The site on this DUF469 family protein from Akkermansiaceae posed a mixed chemical problem. Greasy side chains from its helices and strands lay alongside acidic ones, so a binder had to cover nonpolar surface without burying carboxylates unpaired. No binding was measured; every structure and outcome here is a computational prediction.

Target sequence: MKKRLRKKYRVGEFKELCFEFSFDYKGDVAAPECEQFLHAFVEECIEANGLDCEGNITDDSCNIIAKAVDPTQTSEAQRQAVKSWLEARSDVELKSFGELQDAWYASC

Starting antibody Fv: VH: QVQLLQSGAELVRPGASVTLSCKASGYYNIFIQIHWVKQTPVRGLDWIGAFEPGNGKSASNQKVKGRAILTADKSSSTAYMELRSLTSEDSAVYYCTRSLLFMYVQVWGTGTTVTVSS VL: DVLMTQTPLSLPVSLGGQASISCRSSQSLLSSKGNNRLEWYLQKPGQSPKLLIYKASNRLSGVPDRFSGSGSGTDFTLKISRVETEDLGVYYCFQFLHEPYTFGGGTKLEIK

Antibody residues carry HC (heavy chain) or LC (light chain), and unprefixed residues belong to the target. Numbering runs sequentially along each chain. Each mutant was compared with the parent, the best design at that point.

At the start, HC Phe31 lay against Leu38, Phe41, Val42, Cys62 and Ile64, while HC Leu101 touched Leu38, Ile57 and Cys62. HC Arg98 paired with Glu35, and LC CDR1 faced Asp59 and Asp60.

## Mutant 1

With LC p.Ser32Phe and LC p.Arg37Tyr, estimated affinity was close to the parent's, and the parent stayed. In CDR1, LC Ser32 had hydrogen-bonded to Asp59 and LC Arg37 had formed a salt bridge with Asp60. The aromatic replacements carried no complementary charge, but the mutant could not be placed reliably, so the tie went unexplained.

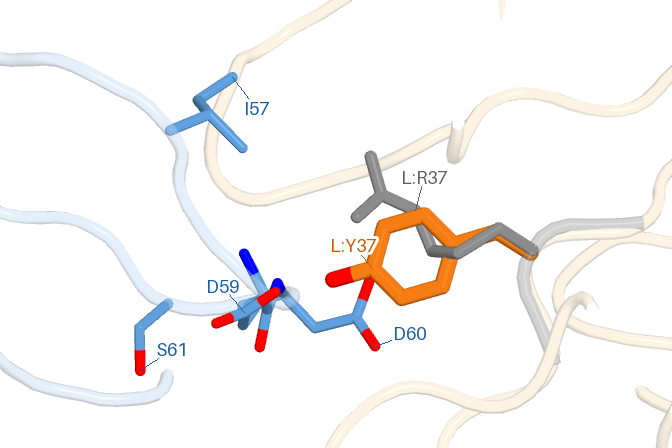
LC p.Arg37Tyr, laid onto the parent's pose near Asp59 and Asp60, with the old side chain gray, the new one orange and target residues blue. Each close-up shows one of several predicted models, with close polar atoms joined by dashes; the text counts only contacts that most of the models share.

## Mutant 2

Under HC p.Gln106Glu and LC p.Leu60Phe, the interface was predicted to weaken. HC Gln106 in CDR3 had grazed Val29, and LC Leu60 in CDR2 had rested on Ala30. A carboxylate may have suited this nonpolar loop poorly, although no dependable pose emerged to show it.

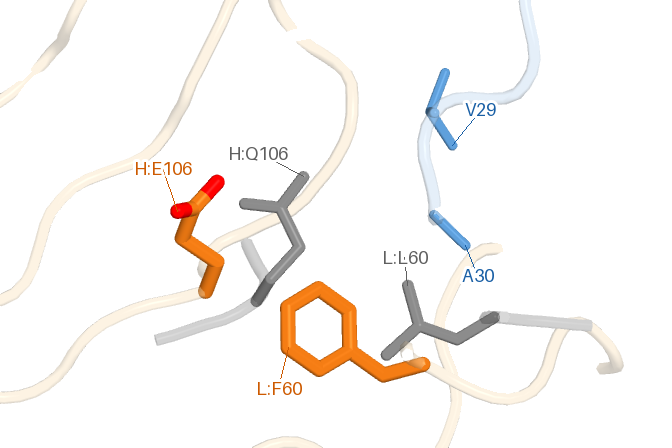
HC p.Gln106Glu and LC p.Leu60Phe with Val29 and Ala30.

## Mutant 3

The predicted affinity class for HC p.Tyr27Leu with HC p.Arg98Asn was compromised. Both positions had addressed a target helix, HC Tyr27 from CDR1 leaning on His39 and HC Arg98 from CDR3 pairing with Glu35. The new arrangement was uncertain, but a short, neutral asparagine could not have reproduced the salt bridge.

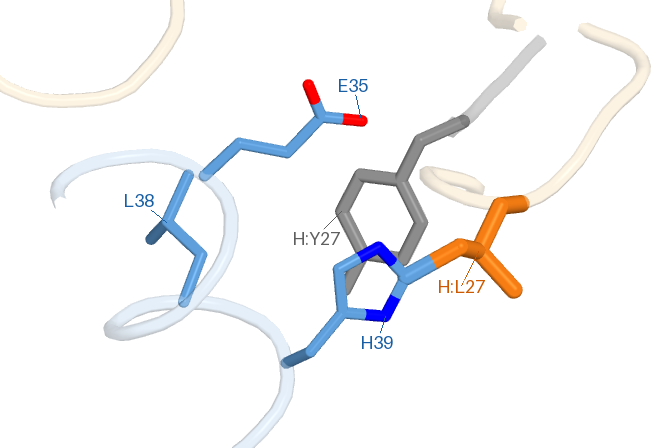
HC p.Tyr27Leu with Glu35, Leu38 and His39.

## Mutant 4

HC p.Asn55Leu with HC p.Arg98Leu gave a lower estimated affinity than the parent's. HC Asn55 in CDR2 had only brushed Gly55, whereas HC Arg98 had balanced the charge of Glu35. The mutant's pose was unresolved. Both replacements of this arginine had now accompanied a loss, suggesting that the charge pair mattered, though neither came alone.

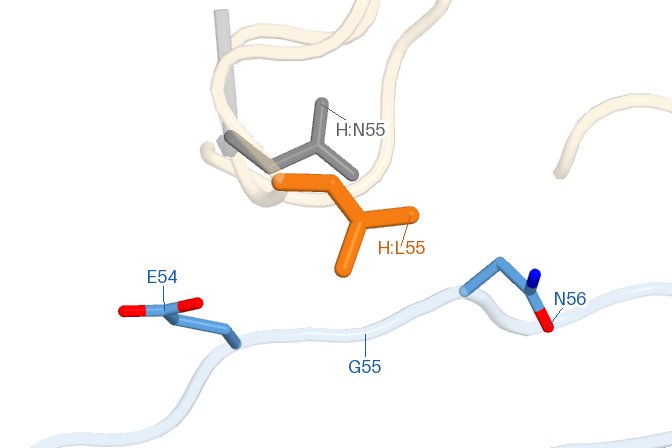
HC p.Asn55Leu with Glu54, Gly55 and Asn56.

## Mutant 5

Under HC p.Leu100Arg and HC p.Tyr104Val, the modelled interface became weaker. In CDR3, HC Leu100 had lightly touched Glu35, Leu38 and Ile57, and HC Tyr104 had hydrogen-bonded to Asp60. No trustworthy pose was obtained. Arginine may have brought charge too near nonpolar side chains, or valine may have been too small to replace the ring.

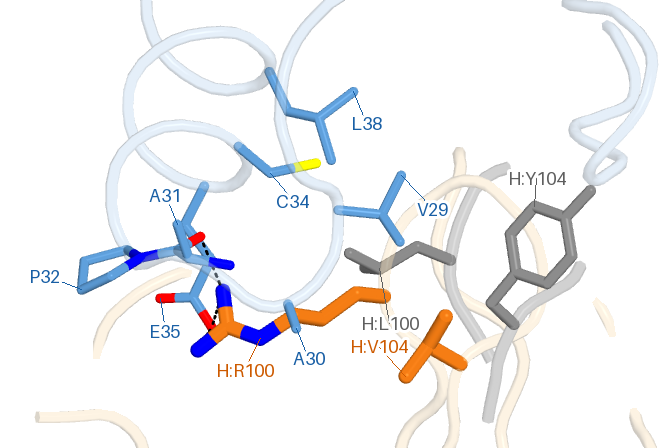
HC p.Leu100Arg and HC p.Tyr104Val with Val29, Ala30, Glu35 and Leu38.

## Mutant 6

For LC p.Asn35His with LC p.Leu60Ile, the predicted affinity class was essentially unaltered, and the parent was retained. LC His35 kept the asparagine's hydrogen bond to Asp60 but not its packing, and LC Ile60 drew back from Ala30. As the pose shifted, HC Met103 reached Thr58, HC Tyr104 reached Ala30, and LC Lys33 hydrogen-bonded to the Asp60 backbone. Gains and losses apparently cancelled.

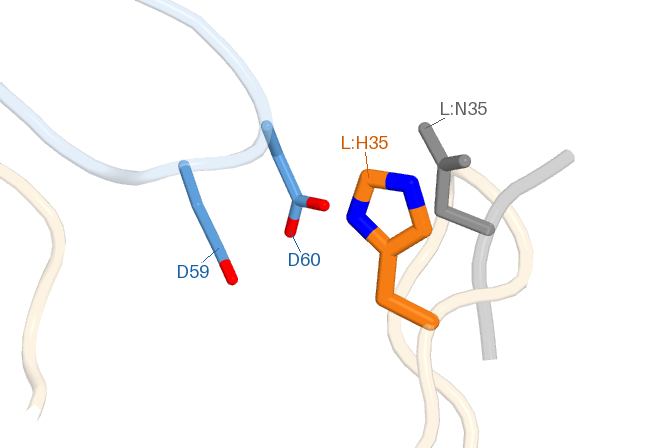
LC p.Asn35His with Asp59 and Asp60.

## Mutant 7

HC p.Met103Leu with LC p.Lys55Asn had a higher estimated affinity and became the parent. HC Met103 in CDR3 had scarcely reached Ile57; the leucine settled against Val29. In CDR2, LC Lys55 had been marginally in contact with Asp60, and the asparagine found no lasting partner. Aliphatic packing on Val29 was a plausible source of the gain, but the changes were not separated.

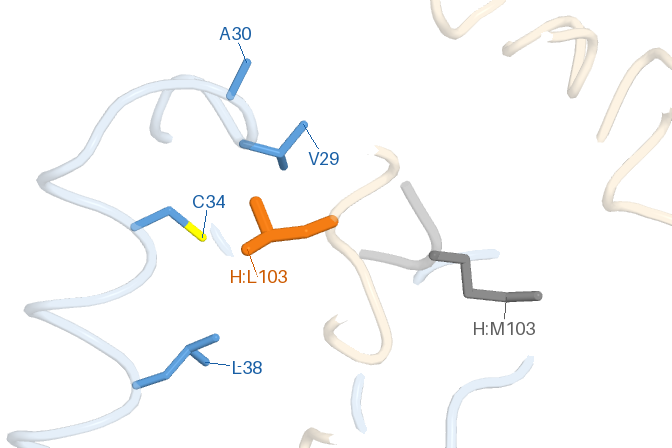
HC p.Met103Leu with Val29, Ala30, Cys34 and Leu38, the old binder laid onto the new pose.

## Mutant 8

Under HC p.Asn29Asp and HC p.Phe31Tyr, the interface was predicted to become much weaker. In CDR1, HC Asn29 had skimmed Leu38 and Val42, while HC Phe31 had nestled among Phe23, Leu38, Phe41, Val42 and Ile64. The mutant had no convincing pose. Stripping water from a hydroxyl or carboxylate is costly without a polar partner, so either change could have been responsible.

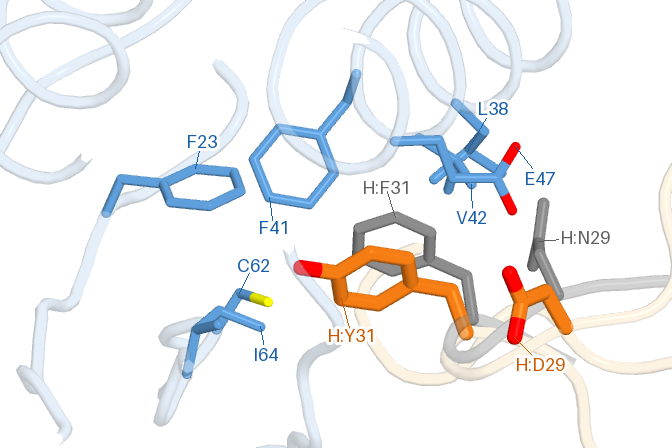
HC p.Phe31Tyr and HC p.Asn29Asp with Phe23, Leu38, Phe41, Val42 and Ile64.

## Mutant 9

The predicted affinity class for HC p.Val105Leu with LC p.Arg37Lys was greatly improved, and this mutant became the parent. HC position 105 in CDR3 had no steady target contact before or after, and LC Lys37 gave up the arginine's salt bridge with Asp60.

The pose shifted, however. HC Phe31 gained Ile57, HC Leu103 gained Ala30, and HC Gly54 formed a backbone-to-backbone hydrogen bond with Gly55. Contacts lapsed between HC Tyr104 and Val29, LC Ser31 and Asp60, and LC Ser32 and Asp59. The benefit seemed indirect, perhaps from better seating of the heavy chain.

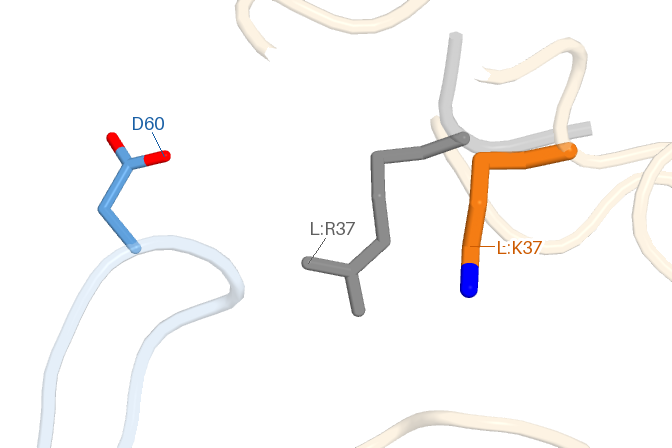
LC p.Arg37Lys with Asp60.

## Mutant 10

With HC p.Tyr27Gln and HC p.Leu101Phe, estimated affinity fell below the parent's. HC Gln27 lost the ring's contact with His39. HC Phe101 kept the leucine's partners, Val29, Leu38 and Ile57, and added Cys34 and Cys62. Yet HC Phe31 left Val42 and HC Leu100 left Glu35, so the larger side chain may have displaced its neighbours.

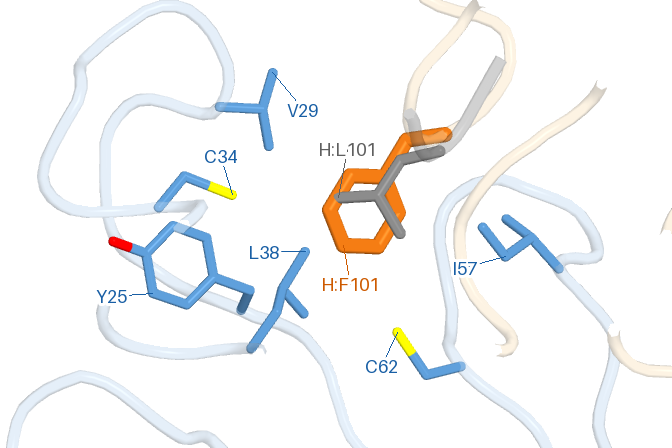
HC p.Leu101Phe with Val29, Cys34, Leu38, Ile57 and Cys62.

## Mutant 11

Under HC p.Tyr27Phe and HC p.Leu101Thr, the computed interface weakened sharply. HC Phe27 held His39 and added Glu35, but HC Thr101 retained only Ile57, losing Val29 and Leu38. HC Phe31 also lost Phe23, and the bond between HC Gly54 and Gly55 disappeared, while HC Tyr104 gained a hydrogen bond to the Ala30 backbone. Threonine was probably too short and polar for this space.

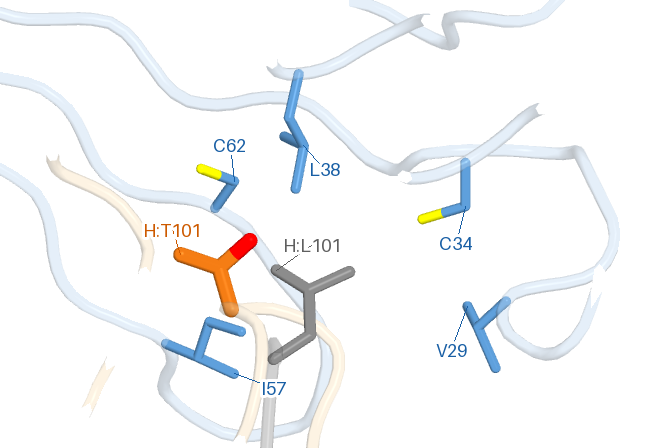
HC p.Leu101Thr with Val29, Leu38 and Ile57.

## Mutant 12

For HC p.Glu52Ala with LC p.Tyr54Gln, the predicted affinity class was severely compromised. HC Glu52 in CDR2 had made glancing contact with Ile57, and the framework residue LC Tyr54 had covered Ala30. Losing that ring may have exposed the nonpolar loop, or the glutamate may have supported the antibody's own structure. Without a reliable pose, the cause remained open.

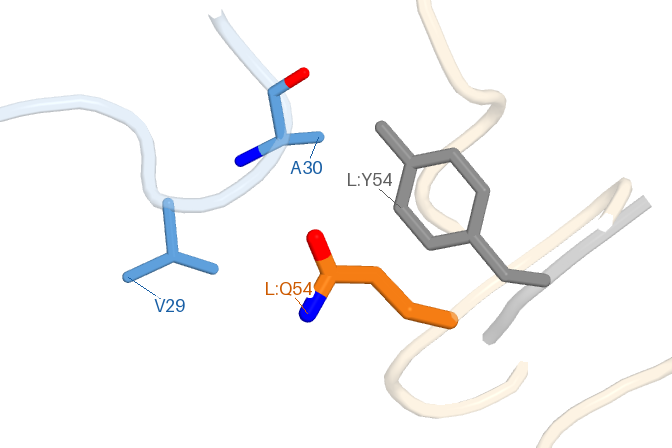
LC p.Tyr54Gln with Val29 and Ala30.

## Mutant 13

HC p.Tyr27Phe with HC p.Leu101Glu had an estimated affinity far below the parent's. HC Tyr27 had lain on His39, and HC Leu101 among Val29, Leu38 and Ile57. This design differed from mutant 11 only at HC position 101, and it no longer yielded a credible pose. A carboxylate was presumably ill suited to those hydrocarbon surroundings.

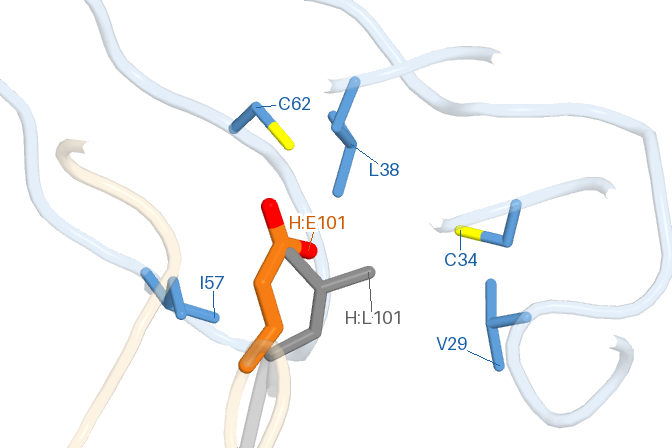
HC p.Leu101Glu with Val29, Leu38 and Ile57.

## Mutant 14

Under HC p.Tyr104Phe and LC p.Leu60Phe, the interface was predicted to strengthen, giving a new parent. HC Phe104 stayed on Ala30, where a hydroxyl was apparently unnecessary, and neither residue at LC position 60 held a steady target contact. HC Leu103 lost Ala30, and LC Lys33 lost both its salt bridge with Asp24 and its packing on Asp59. These contacts did not explain the gain. The same LC change had accompanied a loss in mutant 2, with a different partner and parent.

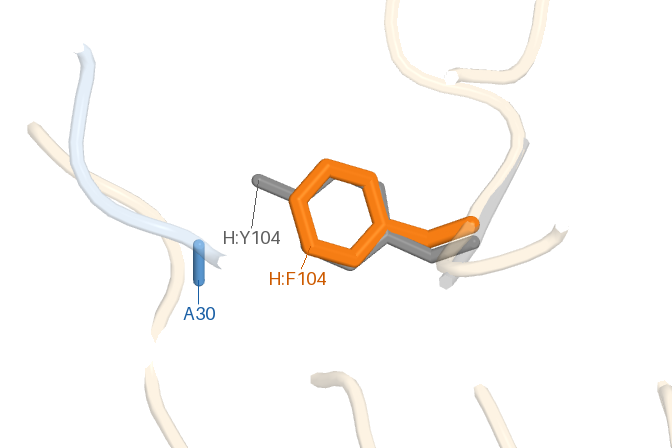
HC p.Tyr104Phe with Ala30.

## Mutant 15

The predicted affinity class for HC p.Tyr28Pro with LC p.Lys33Arg was compromised. LC Arg33 remained against Asp60, as the lysine had, and added a salt bridge with Asp24. HC Pro28, like the tyrosine, made no persistent contact, but neighbouring HC Tyr27 came off His39. Proline's constrained backbone may have reshaped CDR1, outweighing the new charge pair.

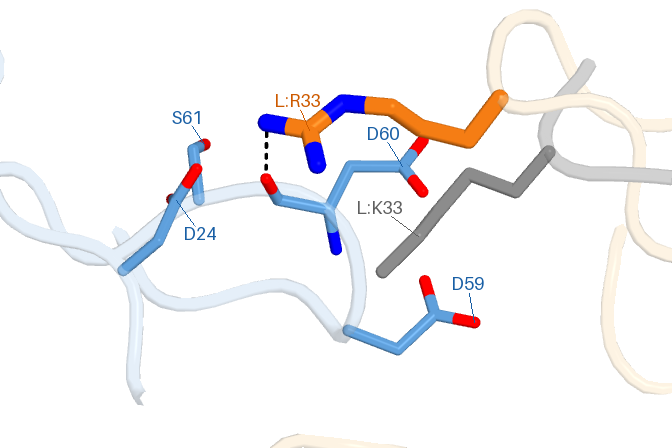
LC p.Lys33Arg with Asp24, Asp59 and Asp60.

## Mutant 16

With HC p.Tyr28Pro and HC p.Phe102Ser, estimated affinity was far lower than the parent's. HC Pro28 now reached His39 and Val42, but HC Tyr27 again lost His39, and HC Phe31 lost Val42. In CDR3, HC Ser102 hardly reached Ile57, which the phenylalanine had covered, and HC Asn55 lost its hydrogen bond to Asn56. New contacts from HC Phe104 to Val29 and from LC Lys33 to Asp24 and Asp59 seemingly could not offset the lost packing.

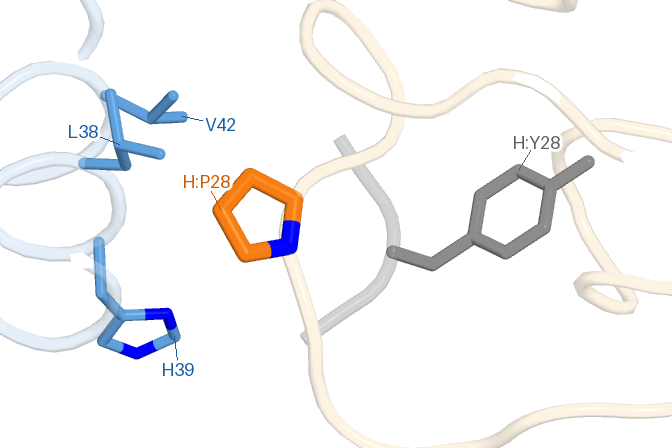
HC p.Tyr28Pro with Leu38, His39 and Val42.

## The resulting design

Mutant 14 was the best overall, with a confidently modelled interface and predicted binding far better than the start. It carried HC p.Met103Leu, HC p.Tyr104Phe, HC p.Val105Leu, LC p.Arg37Lys, LC p.Lys55Asn and LC p.Leu60Phe.

Final sequence: VH: QVQLLQSGAELVRPGASVTLSCKASGYYNIFIQIHWVKQTPVRGLDWIGAFEPGNGKSASNQKVKGRAILTADKSSSTAYMELRSLTSEDSAVYYCTRSLLFLFLQVWGTGTTVTVSS VL: DVLMTQTPLSLPVSLGGQASISCRSSQSLLSSKGNNKLEWYLQKPGQSPKLLIYNASNRFSGVPDRFSGSGSGTDFTLKISRVETEDLGVYYCFQFLHEPYTFGGGTKLEIK

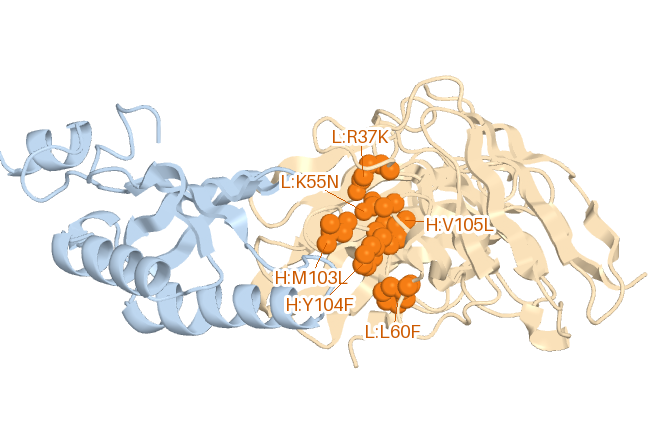
The final complex, with the target pale blue, the binder pale orange and side chains that differ from the start as orange spheres.

Because changes came in pairs, the preferences at single positions were inferences. The predictions favored a nonpolar core, with HC Phe31 among Phe23, Leu38, Phe41, Val42, Ile57, Cys62 and Ile64, medium-sized leucines at HC positions 100 and 101 against Leu38, and the ring of HC Phe102 over Ile57. They also favored hydrophobic cover for Val29 and Ala30, supplied by HC Leu103, HC Phe104 and LC Tyr54, and keeping HC Tyr27 against His39.

Among polar contacts, they favored retaining HC Arg98 opposite Glu35, with HC Gly54 and HC Asn55 hydrogen-bonded to the strand at Gly55 and Asn56. The acidic loop appeared more forgiving: the salt bridge to Asp60 was dispensable, and in the final model LC Lys37 paired with Asp59 instead.

The predictions disfavored polar or charged groups in the nonpolar core, smaller residues at HC positions 101 and 102, extra bulk at HC position 101, and proline at HC position 28. Added contacts did not pay when the surrounding packing was lost.